Q: The target is phosphoribosyl-AMP cyclohydrolase from Paramagnetospirillum magneticum: MSAIDSAAVLAKIKFNADGLVPAIAQQHDTGEVLMMAWMNAESVAETLATGRVCYFSRSRGGLWRKGETSGQQQRLKDFLIDCDGDTILLKVDQDGVACHTGRRTCFYTAARPEGLTEVAKVQVSPDELYKK

The starting design is an 82-residue minibinder: QSQFSMSPEEAIRVVKAIMKVRRQPRKLRRENRRAALGGSKKGKAEIAAIEAREDAANPAADAYEEKRIMKYFMGIVAKQNQ

Predicted structure:
């Protein structure tokens, strides 16, 4: 028995009324928080079966295999379930940038006394990410 | 062997677990609808009509989705076995 028991993982997760659970992606070695997205039972199972992070896109109504097109994939290093079972922490090795804006992280707008402040720069243009 | 792999036996268990999870939102929606509408005669009639349509349709839809999902995960198993 060398693989993760994905059925046991699914049973541990408390999915919401839409069959979804929030998932936070964190760079496994630096601790950098990269993004938050949603997973359903299928995307959790695929992520565990392949080691490539798969989310559920609410806007598209379907599985979102992060970086499948752009090459900016998230390789799974660890899969943690929070104490209430209602949030997932994905420790990943993130190739390049996690955000569709071309920034390393989606958490780049800071709320500060001087106003909303951008705190991460575009590192890979969206044109380079999605079209060549 | 990679911890991110799947045997045929695991695929079967996983697909059953997926289907169990998918039924939970449906159950919660029924509970919520009954709580919101079930205090009146008109609301009870509406609940009965909706649930009858779901009961008629859900078994076939669930069977279709289970076969689709099984095919997908068995495809992963096959690729990992080359």
């Amino acid at each position: 028995m060398s693989a993760i028991d994905s059925a046991a993982v699914l049973a541990k997760i408390k999915f919401n009324a839409d069959g979804l659970v929030p998932a936070i992606a964190q760079q496994h070695d630096t601790g950098e928080v990269l993004m938050m997205a949603w997973m359903n039972a299928e995307s959790v199972a695929e992520t565990l079966a392949t080691g490539r992070v798969c989310y559920f896109s609410r806007s598209r109504g379907g599985l979102w295999r992060k970086g499948e097109t752009s090459g900016q994939q998230q390789r799974l290093k660890d899969f943690l379930i929070d104490c209430d079972g209602d949030t997932i922490l994905l420790k990943v090795d993130q190739d390049g940038v996690a955000c569709h804006t071309g920034r390393r992280t989606c958490f780049y707008t800071a709320a500060r006394p001087e106003g909303l402040t951008e705190v991460a720069k575009v590192q890979v243009s969206p044109d380079e990410l999605y079209k060549k | 062997q990679s911890q991110f792999s799947m045997s045929p036996e695991e695929a079967i268990r996983v697909v059953k677990a997926i289907m169990k999870v998918r039924r939970q939102p449906r159950k919660l929606r029924r509970e919520n609808r009954r709580a919101a509408l079930g205090g009146s005669k008109k609301g009870k009639a509406e609940i009965a009509a909706i649930e009858a349509r779901e009961d008629a349709a859900n078994p076939a839809a669930d069977a279709y989705e289970e076969k689709r999902i099984m095919k997908y995960f068995m495809g992963i198993v096959a690729k990992q076995n080359q």

Where do they meet?

A: Every structure and every effect on binding here is a computational prediction, not a measurement. The binder's two helices lie over the target helix bearing Ala41, Glu42, Ala45, Glu46 and Ala49. The first also reaches target Ser6, Ala7, Leu10 and the loop around Phe15, while the binder's opening loop rests against target Ile4, Gly51 and Leu76.

Q: What do Q3L, F4L and I69K do together?

A: This design is predicted to bind much more weakly than the start. Binder Gln3 originally makes a backbone hydrogen bond with target Ile4, binder Phe4 nestles among target Ile4, Gly51 and Leu76, and binder Ile69 leans on target Glu42. The variant has no reliable placement, and no single replacement can be blamed.

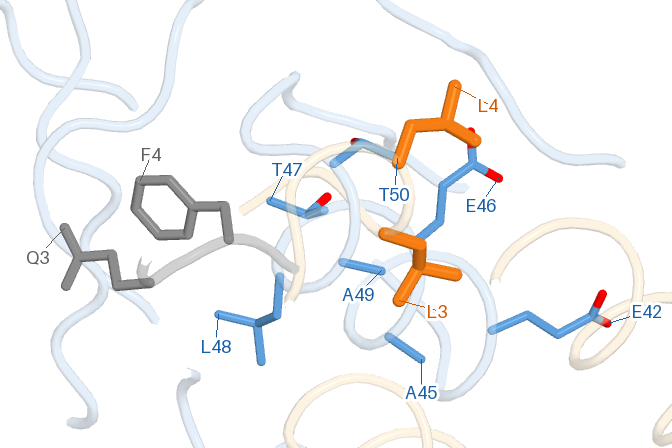
F4L and Q3L are overlaid on the earlier pose, with old side chains gray, new ones orange, and target Glu42 and Ala45 through Thr50 blue. Each close-up shows one of several predicted models, with close polar atoms joined by dashes; a bond that most other predictions lack is treated as absent in the text.

Q: And I69P alone?

A: Predicted binding is again much weaker. Binder Ile69 meets target Glu42 from the second helix, and the proline version cannot be placed with confidence. Proline lacks a backbone hydrogen-bond donor, so it may disturb that helix.

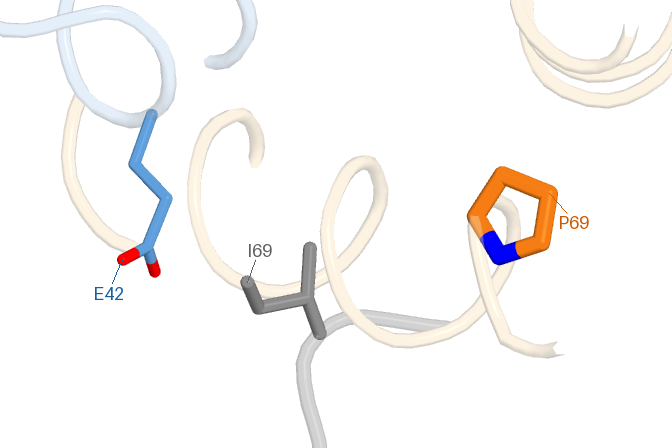
I69P is overlaid on the earlier pose beside target Glu42.

Q: What about S5E?

A: Predicted binding is about the same, so the start remains the running best. In the opening loop, binder Ser5 grazes target Ala3, Leu48 and Ala49, and glutamate grazes only Ala3. A new hydrogen bond from binder Glu10 to the backbone of target Ser6 brings no clear benefit.

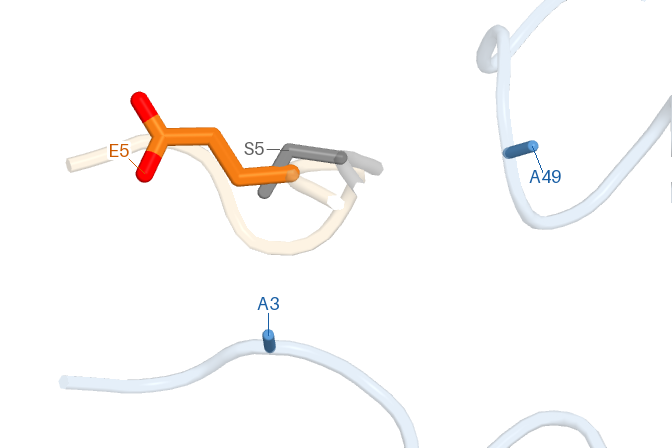
S5E is shown with target Ala3 and Ala49.

Q: How does I18Y fare?

A: It is predicted to bind far more weakly. Binder Ile18, in the first helix, fits against target Ala41, Glu42 and Ala45. Tyrosine yields no dependable pose, perhaps because its ring is too bulky for such close helix packing.

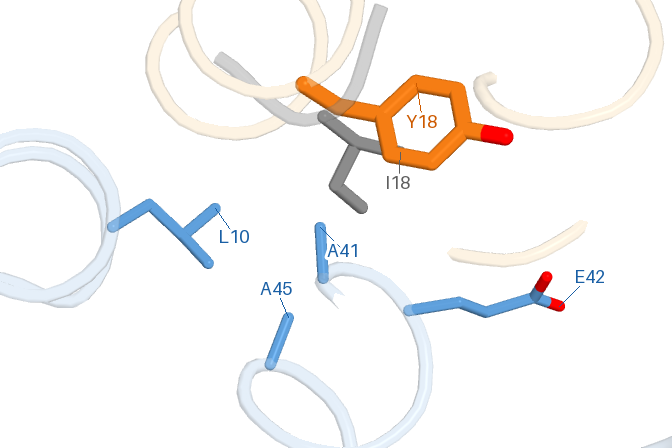
I18Y is shown with target Leu10, Ala41, Glu42 and Ala45.

Q: And R13N?

A: The prediction is essentially unchanged. Binder Arg13, in the first helix, only brushes target Asp5 and Ala7, and asparagine still brushes Ala7. The positive charge seems to contribute little.

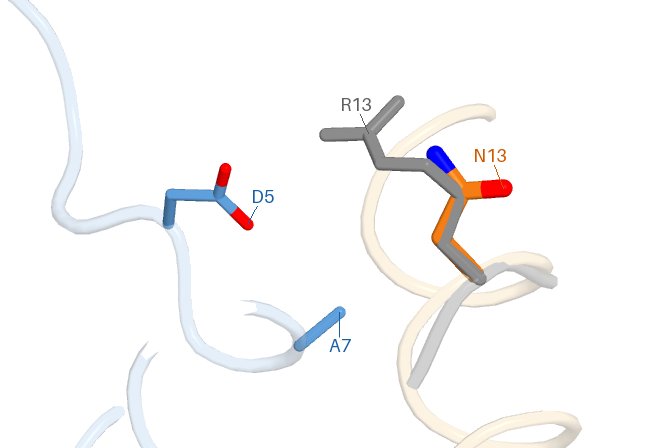
R13N is shown with target Asp5 and Ala7.

Q: What does S2R do?

A: It leaves predicted binding about level. Binder Ser2 skims target Ser2 and Ala3, whereas arginine skims target Met1. Neither makes a substantial contact at these chain ends.

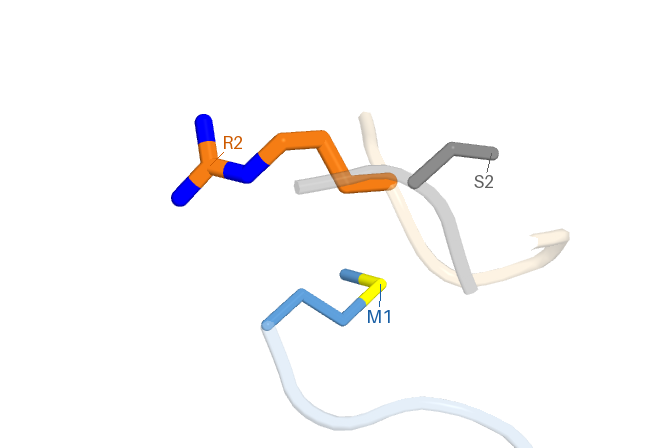
S2R is shown with target Met1.

Q: What about R22L, F73P and I76K?

A: Much weaker binding is predicted, with no trustworthy pose. Beforehand, binder Arg22 hardly reaches target Glu42, binder Phe73 covers target Ala45, Glu46 and Ala49, and binder Ile76 also meets that Ala49. Putting proline and a charge into this hydrophobic face of the second helix could be costly, though the three effects cannot be separated.

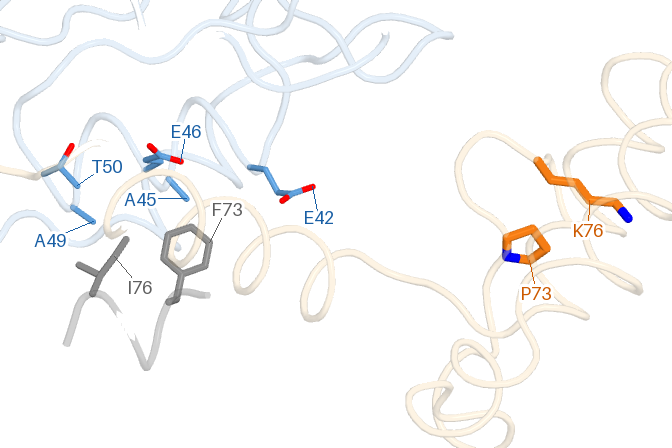
F73P and I76K are overlaid on the earlier pose near target Glu42, Ala45, Glu46, Ala49 and Thr50.

Q: And S5M?

A: This design is predicted to bind about as tightly as the start. Of binder Ser5's light contacts, methionine keeps only target Ala3, just as glutamate does. The position appears tolerant of different chemistry.

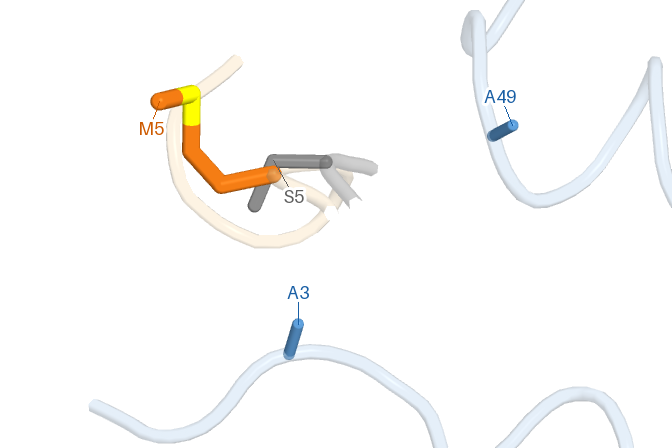
S5M is shown with target Ala3 and Ala49.

Q: How do R13K, V21W and I69K fare?

A: They give a design predicted to bind more weakly, with an uncertain placement. In the start, binder Arg13 is peripheral, binder Val21 sits against target Phe15 and Ala41, and binder Ile69 meets target Glu42. Tryptophan may crowd its site, but I69K, common to two weaker designs, could also matter.

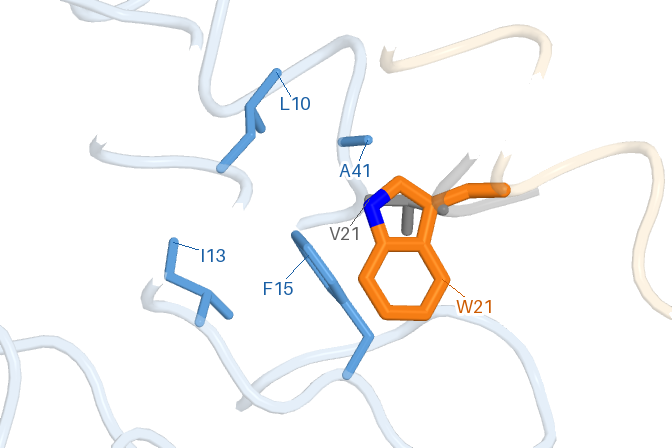
V21W is shown with target Leu10, Ile13, Phe15 and Ala41.

Q: What about R68Y?

A: Weaker binding is predicted. Binder Arg68, in the second helix, forms a salt bridge with target Glu42. The variant's contacts are unresolved, but neutral tyrosine cannot supply that charge pairing, which probably explains the loss.

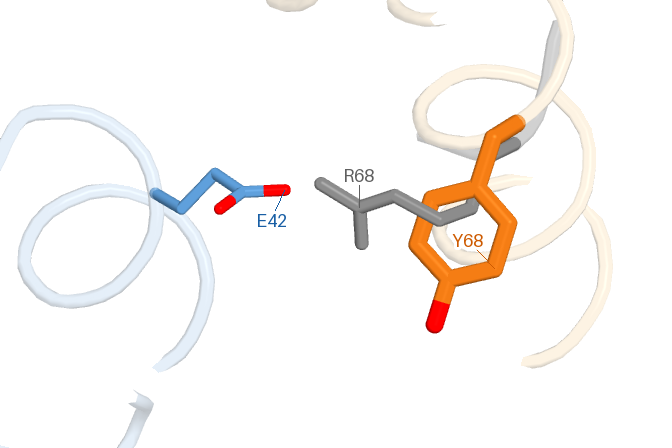
R68Y is shown with target Glu42.

Q: And Y72H?

A: It is predicted to bind more tightly and becomes the running best. Binder Tyr72 both presses against and hydrogen-bonds to target Glu46, and the smaller histidine keeps just the bond. Binder Phe73 gains contact with target Glu42 and binder Glu10 hydrogen-bonds to target Ser6, while binder Ile76 loses its packing against target Ala49. The smaller ring may let the helices settle differently.

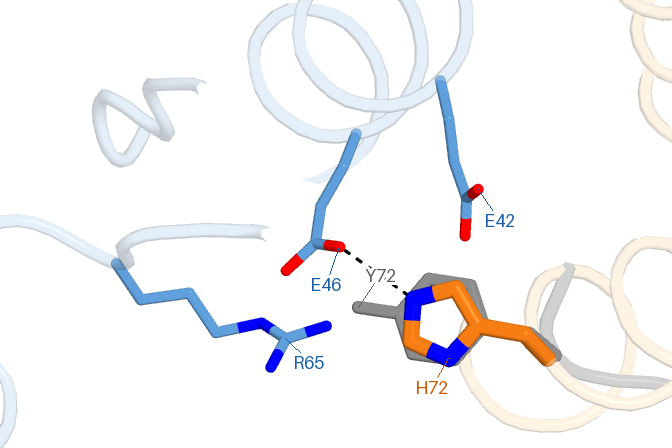
Y72H is shown with target Glu42, Glu46 and Arg65.

Q: With that carried forward, what does I69L do?

A: Predicted binding hardly moves, so isoleucine stays. Binder Ile69 now only grazes target Glu42, and leucine meets it more fully. However, binder Glu65 comes near that same negative charge and binder Ile18 loses target Ala45, possibly offsetting any gain.

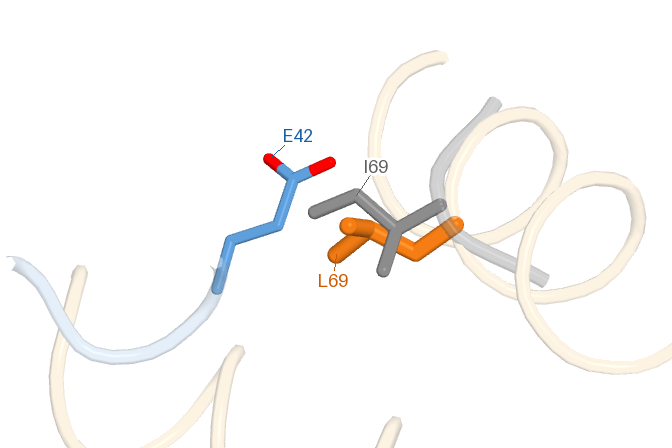
I69L is shown with target Glu42.

Q: What about K16P?

A: Tighter binding is predicted, making this the running best. Neither residue at this first-helix position steadily touches the target. Elsewhere, binder Phe4 gains target Lys77, binder Pro25 gains target Asp18, and binder Gln24 hydrogen-bonds to the backbone of target Phe15. Binder Gln3 loses its backbone bond to target Ile4, and binder Ala17 loses target Leu10. Proline might reshape the helix, but the contacts establish no cause.

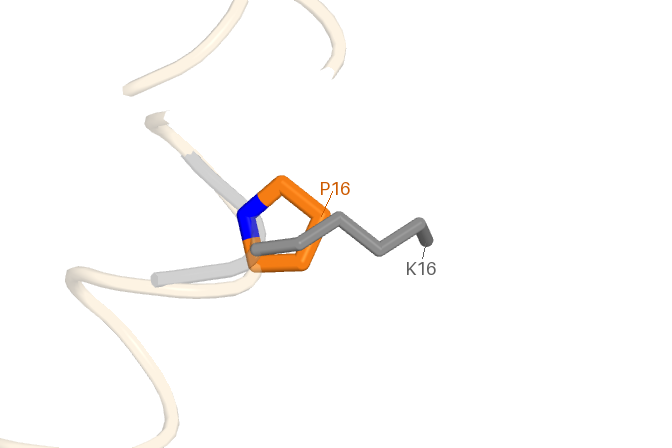
K16P is shown with no target residue close enough to draw.

Q: On that design, what do E10F, P25Y and H72E do?

A: The result is predicted to bind much more weakly. Binder residue 10 goes from light contacts to resting on target Ser6 and Ala49, and binder residue 25 adds target Gly19. Binder Glu72 gains a salt bridge with target Arg65, but replaces the hydrogen bond to target Glu46 with a nearby like charge. That repulsion, or lost packing at binder Phe4 and Ile18, may outweigh even the additional salt bridges to target Asp5 and Asp18.

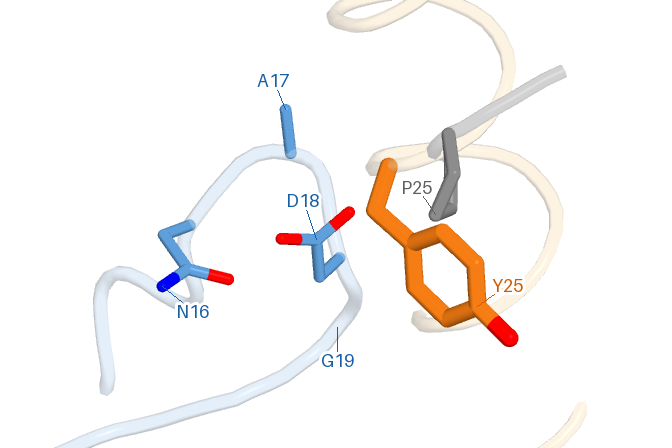
P25Y is shown with target Asn16, Ala17, Asp18 and Gly19.

Q: And P25A, E46L and A61E?

A: This design is predicted to bind more tightly, and all three replacements enter the running best. Binder Pro25 rests on target Ala17 and Asp18, whereas alanine only skims that loop. Binder Leu28 now meets target Asn16, and binder Arg29 hydrogen-bonds to the backbone of target Ala17, although binder Gln24 loses its bond. Binder positions 46 and 61 have no lasting target contact before or after. The loop may fit better, but the credit belongs to the group.

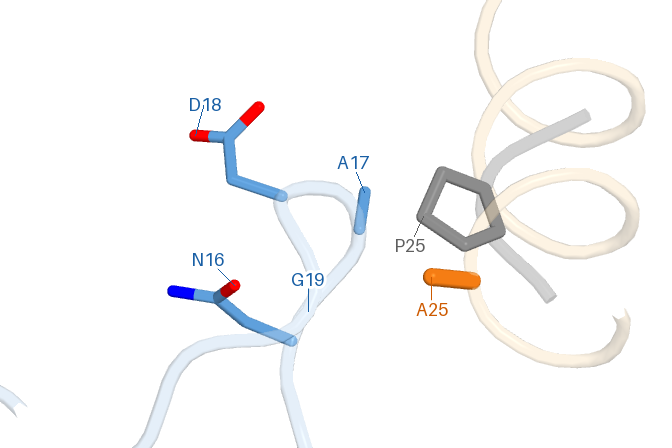
P25A is shown with target Asn16, Ala17, Asp18 and Gly19.

Q: What about S5D, V14L and A25R?

A: Predicted binding is far weaker. Binder residue 5 stays peripheral, binder residue 14 shifts from target Ser6 to Ala45, and binder Arg25 lies against target Asp18 and Gly19, hydrogen-bonding to the former's backbone. Binder Arg13 gains a salt bridge with target Asp5, but binder Phe4 loses target Lys77 and binder Ile18 loses target Glu42. The larger side chains may displace the central packing.

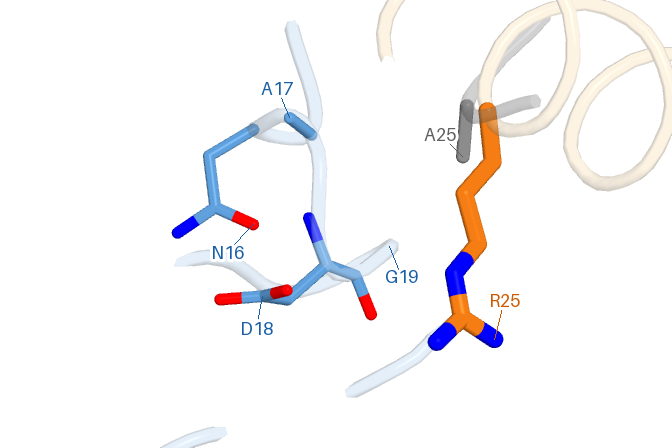
A25R is shown with target Asn16, Ala17, Asp18 and Gly19.

Q: How does I69L fare on this running best?

A: It is predicted to bind about equally well and is not kept. Both side chains lean on target Glu42, and binder Leu28 loses target Asn16 without evident cost.

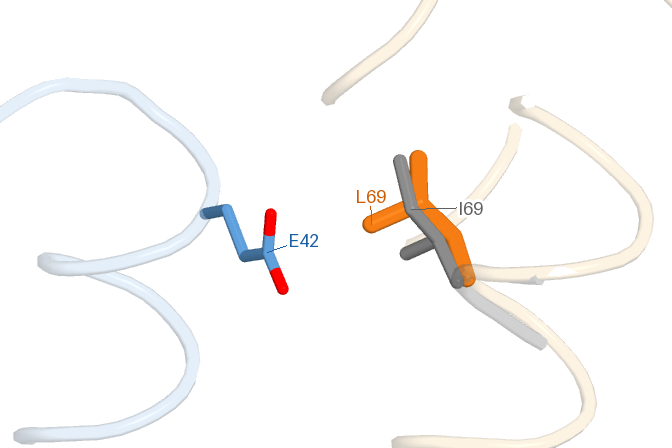
I69L is shown beside target Glu42.

Q: And V21E?

A: Much weaker binding is predicted. Glutamate touches target Phe15 and Ala41 just as binder Val21 does, while binder Leu28 loses target Asn16. The likely penalty is taking a charge out of water and placing it against nonpolar side chains.

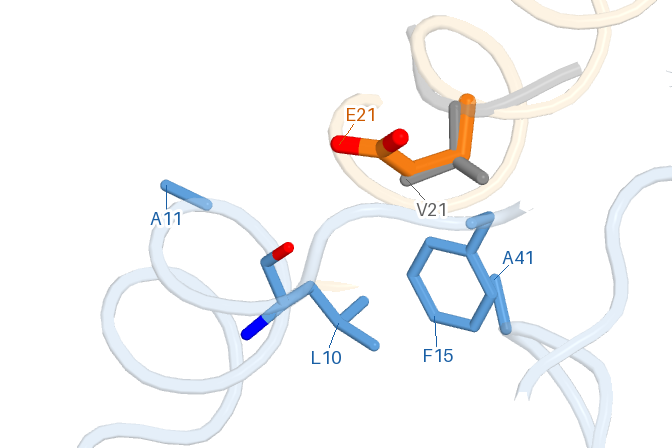
V21E is shown with target Leu10, Ala11, Phe15 and Ala41.

Q: What does L46E do?

A: Predicted binding stays about the same, and leucine is retained. Binder position 46, in the second helix, has no steady target contact either way, though binder Glu10 gains contact with target Ser6. This reversal suggests that E46L contributes little to its group's gain.

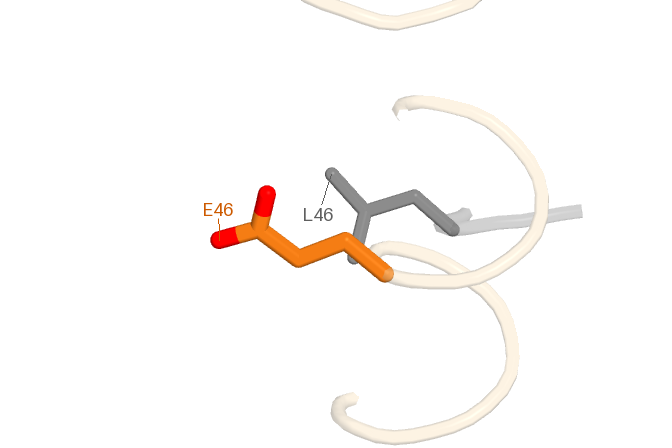
L46E is shown with no target residue close enough to draw.

Q: Which design is best overall?

A: The one carrying K16P, P25A, E46L, A61E and Y72H, which is predicted to bind much more tightly than the start, with a confidently modelled interface: QSQFSMSPEEAIRVVPAIMKVRRQARKLRRENRRAALGGSKKGKALIAAIEAREDAANPAEDAYEEKRIMKHFMGIVAKQNQ

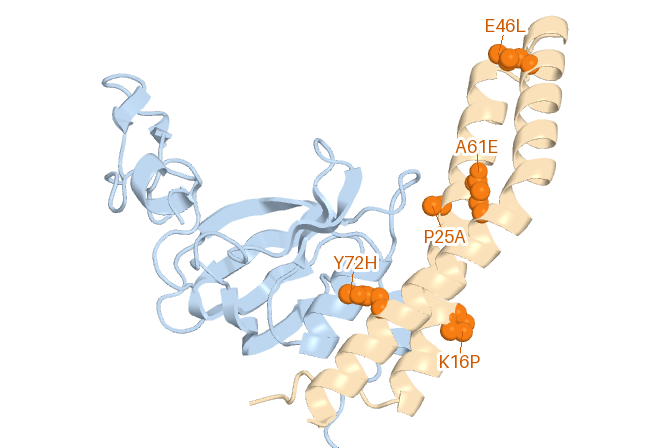
The whole complex shows the target in pale blue, the binder in pale orange, and side chains differing from the start as orange spheres.

Q: What does this target want from a binder?

A: The predictions favor a closely fitted hydrophobic face. Binder Ile18 and Val21 supply compact nonpolar side chains for the patch around target Phe15, Ala41 and Ala45. Binder Phe73 lays an aromatic ring on the target helix, binder Phe4 sets another near target Ile4 and Leu76, and binder position 69 accepts isoleucine or leucine.

They also favor partners for the target's glutamates: positive binder Arg68 for target Glu42, and hydrogen-bonding binder His72 for target Glu46. Proline at binder position 16 helps for unclear reasons, and a small residue at 25 is supported only by grouped replacements. Binder positions 2, 5 and 13 tolerate the single replacements tried.

On the binder, the predictions argue against a bulky ring at 18, a negative charge at 21, losing the positive charge at 68 and proline at 69. Less certainly, they disfavor an acid at 72. Extra contacts at the rim do not appear to make up for a disturbed center.